# Changing an antibody Fv against UPF0235 protein HY30_17470

The starting design is an antibody Fv that sits across helices and adjoining loops of its target, the alphaproteobacterial UPF0235 protein HY30_17470. All structures and effects on binding here come from computation, not experiment.

Target: MHRLTVRVQPNASADRIEGPETDAAGRTYLKVRVRAVPEDGKANAAVEKLLAKHLGLPKSAVRVVTGGKNRLKGLDIDGPPDLAAVLAGMMRE

Starting design: VH: QVQLVQSGAEVKKPGSSVKVSCKASGGTFTNYIYSWVRQAPGQGLEYLGYIAPLTGYINYNEKFKGRVTITADKSTSTAYMELSSLRSEDTAVYYCARQKGFISDDDIDEYVWGQGTMVTVSS VL: DVVMTQSPLSLPVTLGQPASISCRSSQSLLDSEGDTYLNWFQQRPGQSPRRLIYKASTRDSGVPDRFSGSGSGTDFTLKISRVEAEDVGVYYCMQTLKLPYTFGQGTKLEIK

The two are predicted to dock like this:
């Protein structure tokens, strides 16, 4: 089980992974834009679908587990060990 | 141009194994997922599974789990499907197909098929 | 597994006339965002399959506009407004919502 923190911008013009961002507290998260409206269920589903497709995983492998009503969301991602290196690469820069 | 070129036809005896290759050209190999589908003579299409070379994720149709092995070699941009313990009912054309595994603003995906590989299993 | 059922399995058509192929799934192919994971493929004699339609109604690049797809949920239709000689082949629906992905049995379109 792998973990990823994302910051979600809903109501965007596209579904897109934009890259890492580090906040004032030194926490790094992945910026993500989705077309879906900001209602928890719709934005969450769009984020899960976007990440799953990007990683070549089934949709059920990506789940929002924390921050369901917040723009900063915690994801659990079920994938093979090599996924850790892919996620780490996405979180750099 | 996107192309999937598969290995040549094979004739096998029952109980043996076959490994079919699928060489991809065009695009970045790890931006796609690679599926395997078979078609017995005069019959329809049956899905075997896929690999996502980027992450190493593999899905197998449970009907074939235990007999099918799907792999990929990033260095040669080649996907493989191996079927073991062959039976006469495994006689089919085996296709690879690929689709884009990434999403972008213009994520109109491609769905491209290889030319197929005939595998004949006979006593 | 999601079962995909096509009808008819054999479809003789006169050149220039419309054709219609039905596909039914054993469960809904609609996701929570309103996308429908239904695809149509054409396999001409001796050739590999080619995708015609995805998301139930979106034509793939280079597909003539005489091909159209419709339907939602569990009931889907592929229509050819005017059949041409090059349309001979077998047509398959395929769902890509749930693994394993599954195909309909195929509909053989022939010119009578």
């Amino acid at each position: 089980m792998h973990r990823l923190t994302v910051r979600v911008q809903p109501n965007a013009s596209a579904d897109r992974i934009e890259g890492p961002e580090t906040d004032a507290a030194g926490r790094t998260y992945l910026k993500v834009r989705v077309r879906a409206v900001p209602e928890d269920g719709k934005a969450n589903a769009a984020v899960e679908k976007l990440l799953a497709k990007h990683l070549g995983l089934p949709k059920s492998a990506v789940r929002v587990v924390t921050g369901g009503k917040n723009r900063l969301k915690g994801l659990d991602i079920d994938g093979p060990p090599d996924l850790a290196a892919v996620l780490a690469g996405m979180m750099r820069e | 141009q996107v192309q999937l070129v598969q290995s040549g036809a094979e004739v096998k005896k029952p109980g043996s194994s076959v490994k079919v290759s699928c060489k991809a050209s065009g695009g970045t190999f790890t931006n796609y997922i690679y599926s395997w589908v078979r078609q017995a003579p005069g019959q329809g299409l049956e899905y075997l599974g896929y690999i996502a070379p980027l992450t190493g994720y593999i899905n197998y149709n449970e009907k074939f789990k235990g007999r099918v092995t799907i792999t990929a070699d990033k260095s040669t941009s080649t996907a493989y499907m191996e079927l073991s313990s062959l039976r006469s009912e495994d006689t089919a054309v085996y296709y690879c197909a690929r689709q884009k595994g990434f999403i972008s603003d213009d994520d109109i995906d491609e769905y491209v098929w290889g030319q197929g590989t005939m595998v004949t299993v006979s006593s | 597994d999601v079962v995909m059922t096509q009808s008819p399995l054999s479809l003789p058509v006169t050149l220039g006339q419309p054709a219609s192929i039905s596909c039914r799934s054993s469960q809904s192919l609609l996701d929570s965002e309103g996308d429908t994971y239904l695809n149509w493929f054409q396999q001409r004699p001796g050739q590999s399959p080619r995708r015609l339609i995805y998301k139930a109604s979106t034509r793939d690049s280079g597909v003539p506009d005489r091909f159209s797809g419709s339907g939602s949920g569990t009931d889907f239709t592929l229509k050819i407004s005017r059949v041409e000689a090059e349309d001979v082949g077998v047509y398959y629906c395929m769902q890509t919502l749930k693994l394993p992905y599954t195909f309909g049995q195929g509909t053989k379109l022939e010119i009578k």

Binder residues are marked heavy or light, and numbering is sequential along each chain. In CDR-H2, heavy Y50 and T55 hydrogen-bond to the target backbone at G56 and L55, respectively. In CDR-H3, heavy G101 and F102 meet target H54, and heavy D105 pairs with target R16. In CDR-L1, light D31, E33 and D35 form salt bridges with target K49.

## Round 1: heavy G56S and I103D

What happens with heavy G56S in CDR-H2 and heavy I103D in CDR-H3?

The pair is predicted to stabilize the complex and becomes the baseline, the best design so far. Heavy G56 only grazes target P80, whereas serine rests against target D82 and hydrogen-bonds to it. Heavy D103 gives up the isoleucine's packing on target L50 and K53, and light E33 is no longer close to the like charge of target D15. The serine's bond is a plausible benefit, but neither change is tested alone.

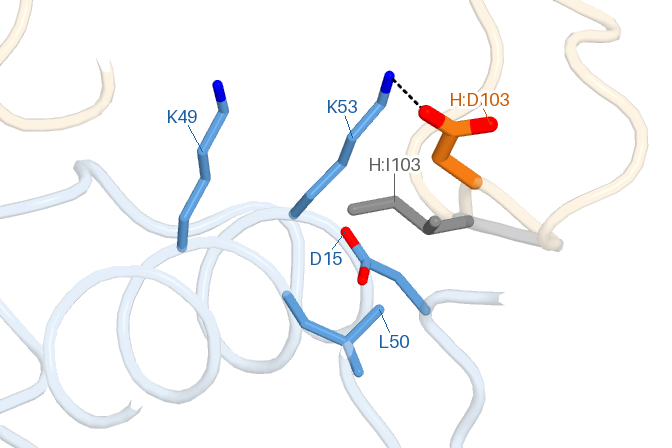
Heavy I103D is shown with the old side chain gray, the new one orange, and target D15, K49, L50 and K53 blue. In every panel, a dashed line is a polar contact in that particular model; only those that persist from model to model count as bonds in the text.

## Round 2: heavy G101L and F102K

How does CDR-H3 respond to heavy G101L with F102K?

These changes are predicted to destabilize the complex, so the baseline stays. Both original residues brush target K53. The variant adopts another pose, with heavy L101 against target A25 and the heavy K102 backbone hydrogen-bonded to target R7.

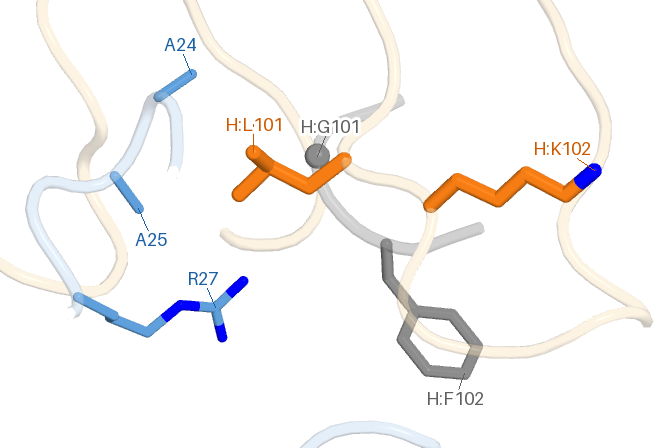
Heavy G101L and F102K appear near target A24, A25 and R27, with the old binder laid onto the new pose.

## Round 3: heavy G101L and D103I

What if heavy G101L comes with D103I instead?

Strong destabilization is predicted, and the pair is dropped. In the baseline, both positions touch the target only lightly, around K53. The variant cannot be placed reliably, so contacts do not explain the result.

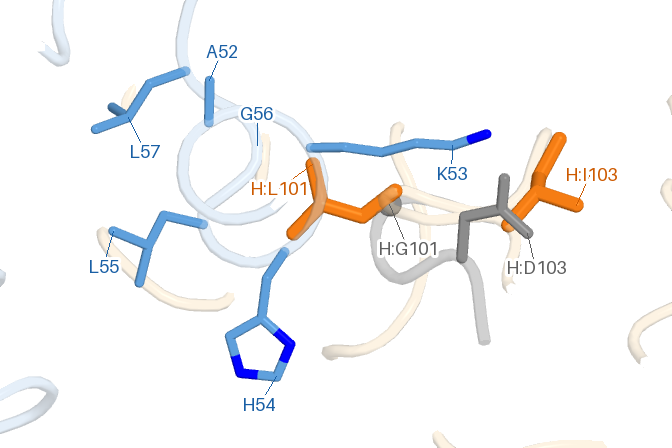
Heavy D103I and G101L are overlaid on the earlier pose, near target K53, H54 and L55.

## Round 4: heavy A52N and S104K, light D35N

What follows from combining heavy A52N, heavy S104K and light D35N?

The combination is predicted to destabilize the complex greatly and is set aside. Beforehand, heavy A52 fits against target G56, heavy S104 skims target D15, and light D35 pairs with target K49. Crowding at the alanine's site or loss of the aspartate's charge could matter, but the new pose is uncertain.

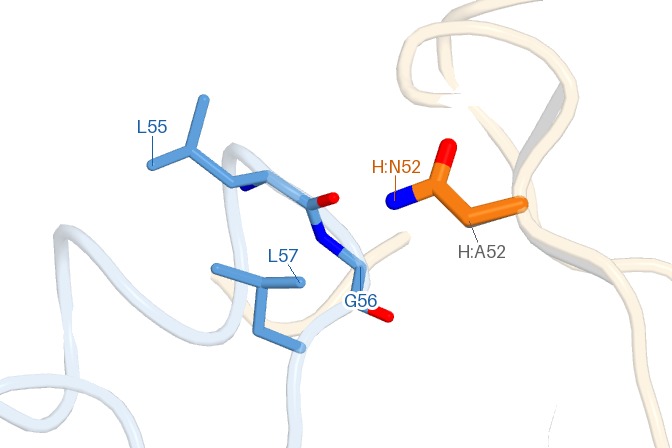
Heavy A52N is overlaid on the earlier pose beside target L55, G56 and L57.

## Round 5: heavy S56L and F102Y, light E33D

How do heavy S56L, heavy F102Y and light E33D fare?

They are predicted to destabilize the complex severely and are not kept. Leucine lacks the hydroxyl that heavy S56 offers target D82, and shortening light E33 may strain its salt bridge to target K49. Heavy F102 has little contact to lose. No dependable pose emerges to test these ideas.

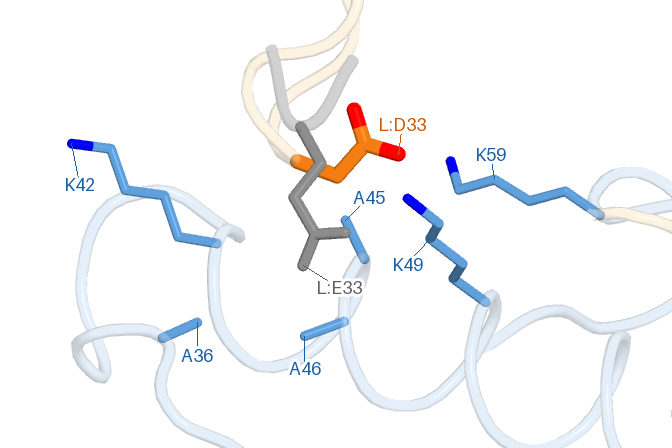
Light E33D is drawn with target A45, A46, K49 and K59.

## Round 6: heavy G101D, light E33I

What is the effect of heavy G101D alongside light E33I?

The prediction is a much less stable complex, and the baseline stands. Light E33 lies against target A46 and pairs with target K49, a charge interaction isoleucine cannot supply. With no trustworthy pose, the role of the acid at heavy 101 remains unknown.

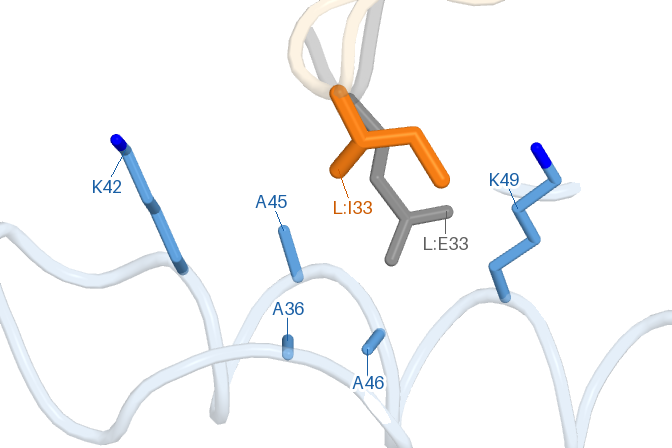
Light E33I is overlaid on the earlier pose near target A45, A46 and K49.

## Round 7: heavy Y57D and G101M

Where do heavy Y57D and G101M lead?

Together they are predicted to destabilize the complex sharply, and both are discarded. Heavy Y57 covers target L57, P58 and P80, a nonpolar patch likely to suit a ring better than a small acid. Methionine also replaces a flexible glycine, and the unresolved pose leaves the cause open.

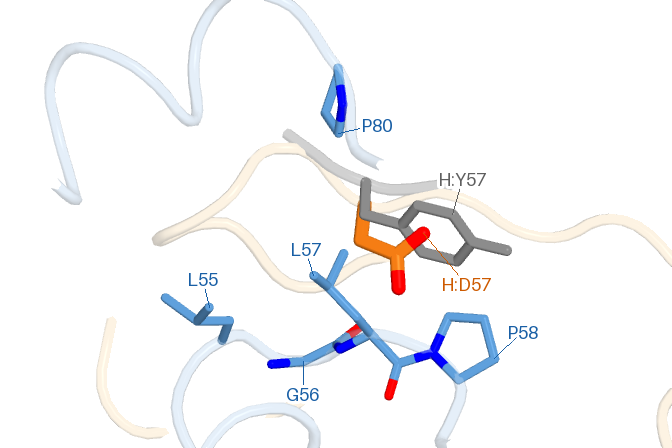
Heavy Y57D is overlaid on the earlier pose beside target L57, P58 and P80.

## Round 8: heavy D105L

What does heavy D105L do alone in CDR-H3?

Predicted stability is essentially unchanged, so the aspartate stays. Its glancing contacts with target D15 and R35 give way to leucine packing against target R16, apparently an even trade.

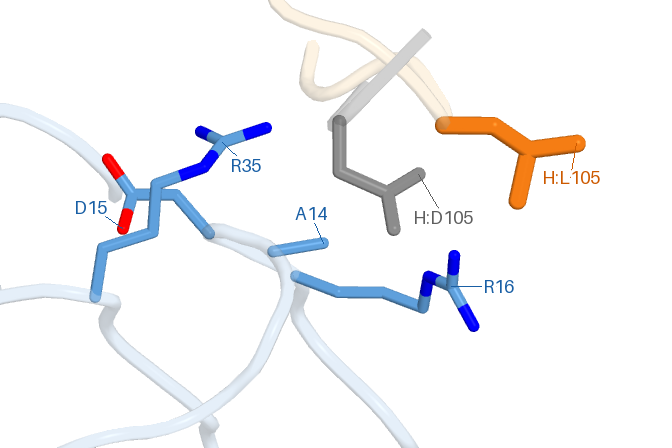
Heavy D105L is shown among target A14, D15, R16 and R35.

## Round 9: heavy G101L, light E33D

How does heavy G101L combine with light E33D?

This pairing is predicted to destabilize the complex strongly and is left behind. The shorter acid may reach target K49 less easily, and leucine may restrict the heavy loop. The variant has no reliable placement, so neither change can be singled out.

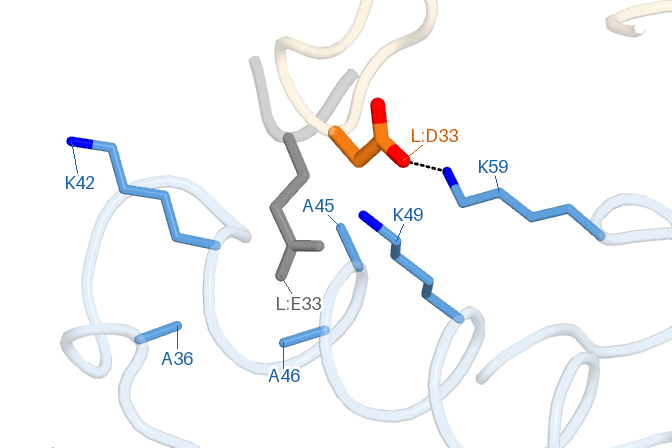
Light E33D appears with target K42, A46, K49 and K59.

## Round 10: heavy F102K and D103I

What comes of heavy F102K together with D103I?

The changes are predicted to stabilize the complex, and both enter the baseline. Faint contacts become packing, with heavy K102 against target H54 and the restored heavy I103 against target L50 and K53. Isoleucine plausibly suits the leucine and the lysine's hydrocarbon stem, though its share of the gain is unknown.

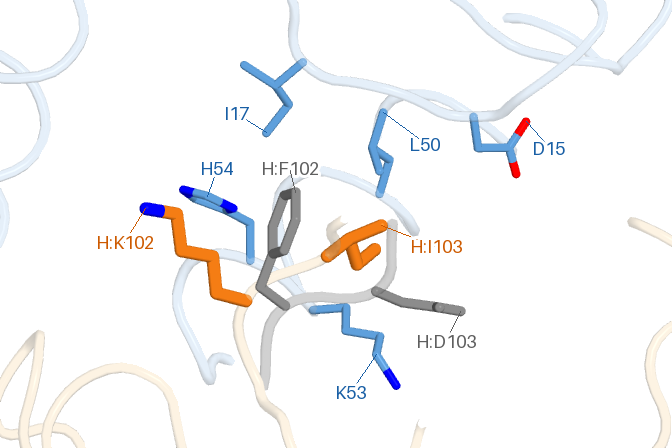
Heavy D103I and F102K are drawn with target I17, L50, K53 and H54.

## Round 11: heavy G101L

How does heavy G101L behave by itself on this baseline?

It is predicted to stabilize the complex and is carried forward. Where glycine only skims target K53 and H54, leucine packs against the histidine. Heavy K102 exchanges its packing there for a backbone hydrogen bond. Heavy I103 leaves target K53 and gains packing and a backbone-to-backbone bond with target I17.

The same leucine belongs to unfavorable variants in rounds 2, 3 and 9, suggesting that its benefit depends on having both heavy K102 and I103.

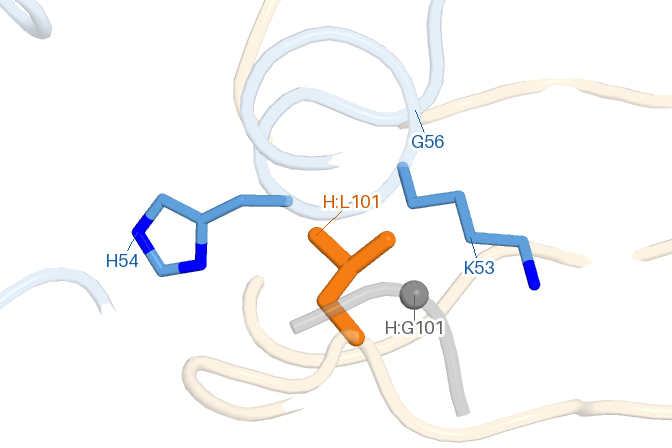
Heavy G101L is shown beside target K53, H54 and G56.

## Round 12: heavy D105E

What happens when heavy D105E lengthens the acid by one carbon?

The change is predicted to destabilize the complex and is not adopted. Despite their like charges, heavy D105 now nestles against target D15 and hydrogen-bonds to its backbone, while forming a salt bridge with target R35. Glutamate merely grazes target A14. Hydrogen bonds from heavy K102 and S104 also disappear, as does heavy I103 packing on target I17, so the extra length seems to unsettle the loop.

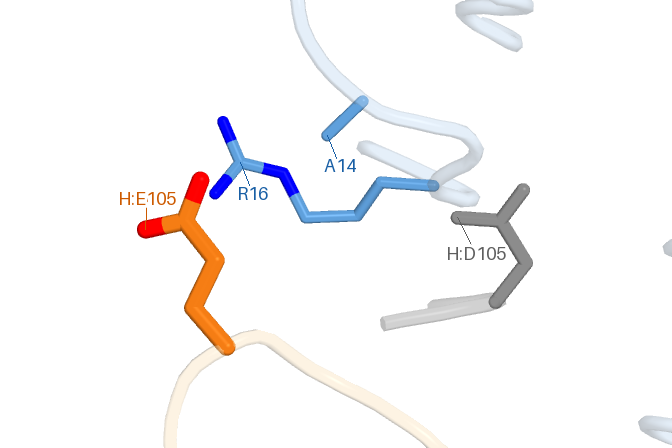
Heavy D105E appears near target A14 and R16, with the old binder laid onto the new pose.

## Round 13: heavy L101W and D105H, light E33L

What results from heavy L101W, heavy D105H and light E33L?

A large destabilization is predicted, leaving the baseline in place. Tryptophan trades the leucine's contact with target H54 for packing on target K53 and G56 and a hydrogen bond to that lysine's backbone. Histidine rests on target R16, without the aspartate's bonds to target D15 and R35. Light L33 packs against target K42, A45 and A46 but loses the glutamate's current salt bridge to target K59. Heavy K102 and I103 lose their backbone bonds too. The new contacts apparently cannot offset these polar losses.

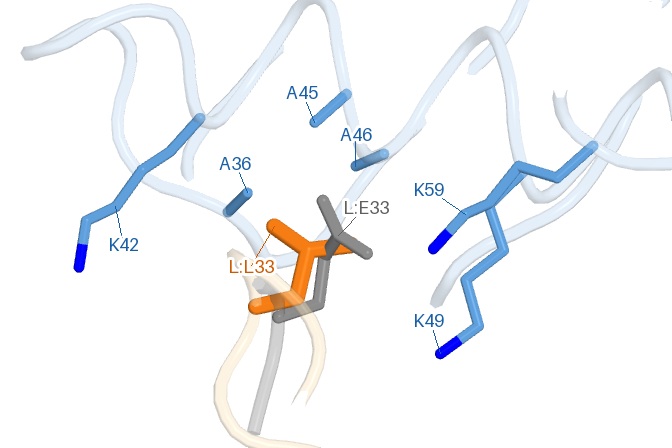
Light E33L is drawn with target K42, A45, A46 and K59.

## Round 14: heavy I108D, light L30V and T96D

What about heavy I108D in CDR-H3, light L30V in CDR-L1 and light T96D in CDR-L3?

The trio is predicted to stabilize the complex and joins the baseline. None of these positions touches the target consistently, before or after. Light K55 is no longer near the like charge of target K53, so eased repulsion may contribute, but direct contacts do not explain the gain.

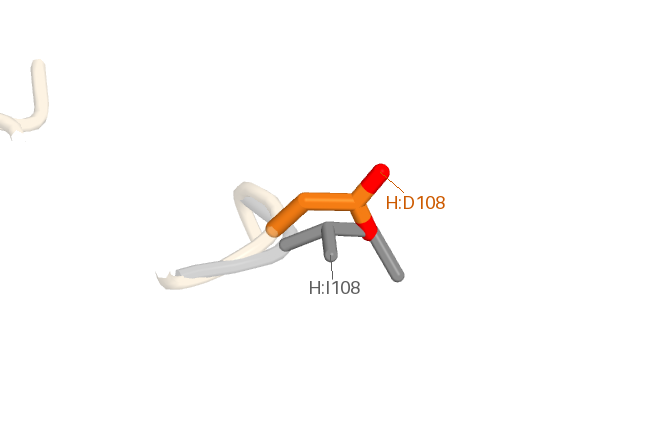
Heavy I108D is shown with no target residue close enough to draw.

## Round 15: heavy T55Q, light D31E

How does the design respond to heavy T55Q and light D31E?

The two are predicted to destabilize the complex greatly, and neither is retained. Heavy T55 sits against target L55 and bonds to its backbone, while light D31 pairs with target K49. Longer side chains may overshoot these partners, although no reliable pose confirms this.

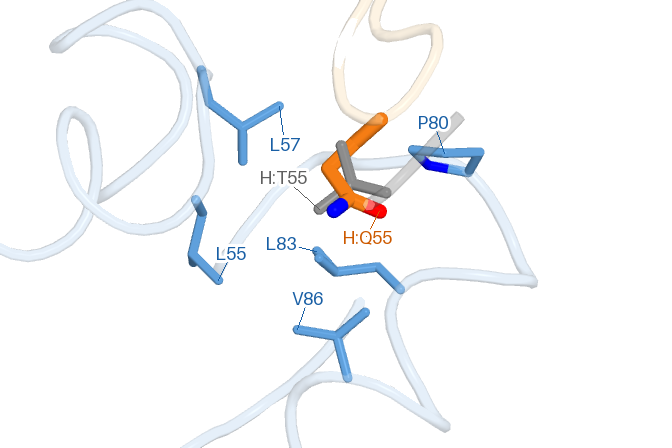
Heavy T55Q appears with target L55, L57, P80, L83 and V86.

## What this target wants from a binder

The best design comes from round 14 and is predicted to form a far more stable complex than the start. Its net changes are heavy G56S, G101L, F102K and I108D, with light L30V and T96D.

Final design: VH: QVQLVQSGAEVKKPGSSVKVSCKASGGTFTNYIYSWVRQAPGQGLEYLGYIAPLTSYINYNEKFKGRVTITADKSTSTAYMELSSLRSEDTAVYYCARQKLKISDDDDDEYVWGQGTMVTVSS VL: DVVMTQSPLSLPVTLGQPASISCRSSQSLVDSEGDTYLNWFQQRPGQSPRRLIYKASTRDSGVPDRFSGSGSGTDFTLKISRVEAEDVGVYYCMQDLKLPYTFGQGTKLEIK

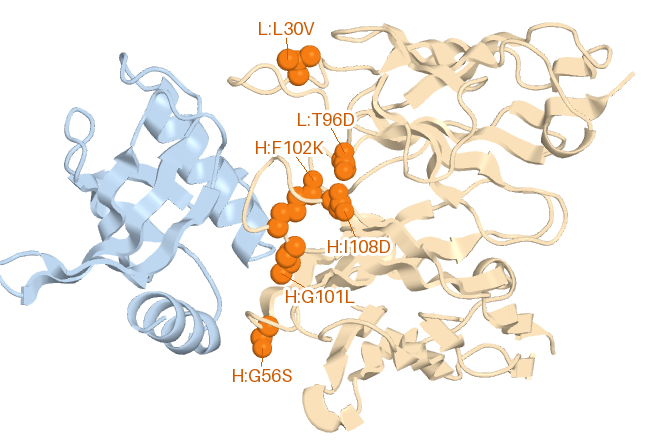
The whole final complex shows the target in pale blue, the binder in pale orange, and side chains that differ from the start as orange spheres.

In CDR-H2, the predictions favor compact residues at heavy 52, 55 and 56: alanine against target G56, threonine bonding to the target L55 backbone, and serine bonding to target D82. Heavy Y50 adds a hydrogen bond, heavy L54 meets target V86, and the heavy Y57 ring covers target L57, P58 and P80.

In CDR-H3, they favor heavy L101, K102 and I103 as a unit, packing around target H54 and making backbone bonds to target H54 and I17. Heavy S104 and D105 bond to the target D15 backbone, and the short acids at heavy 105 and 106 pair with target R35. In CDR-L1, they favor the acids light D31, E33 and D35 facing target K49, with light E33 also reaching target K59.

The predictions argue against glutamate at heavy 105 and against enlarging heavy 101 without its supporting neighbors. Neutralizing or resizing those light-chain acids, enlarging the compact CDR-H2 residues and removing the heavy Y57 ring also look unfavorable, though that evidence comes only from combined changes.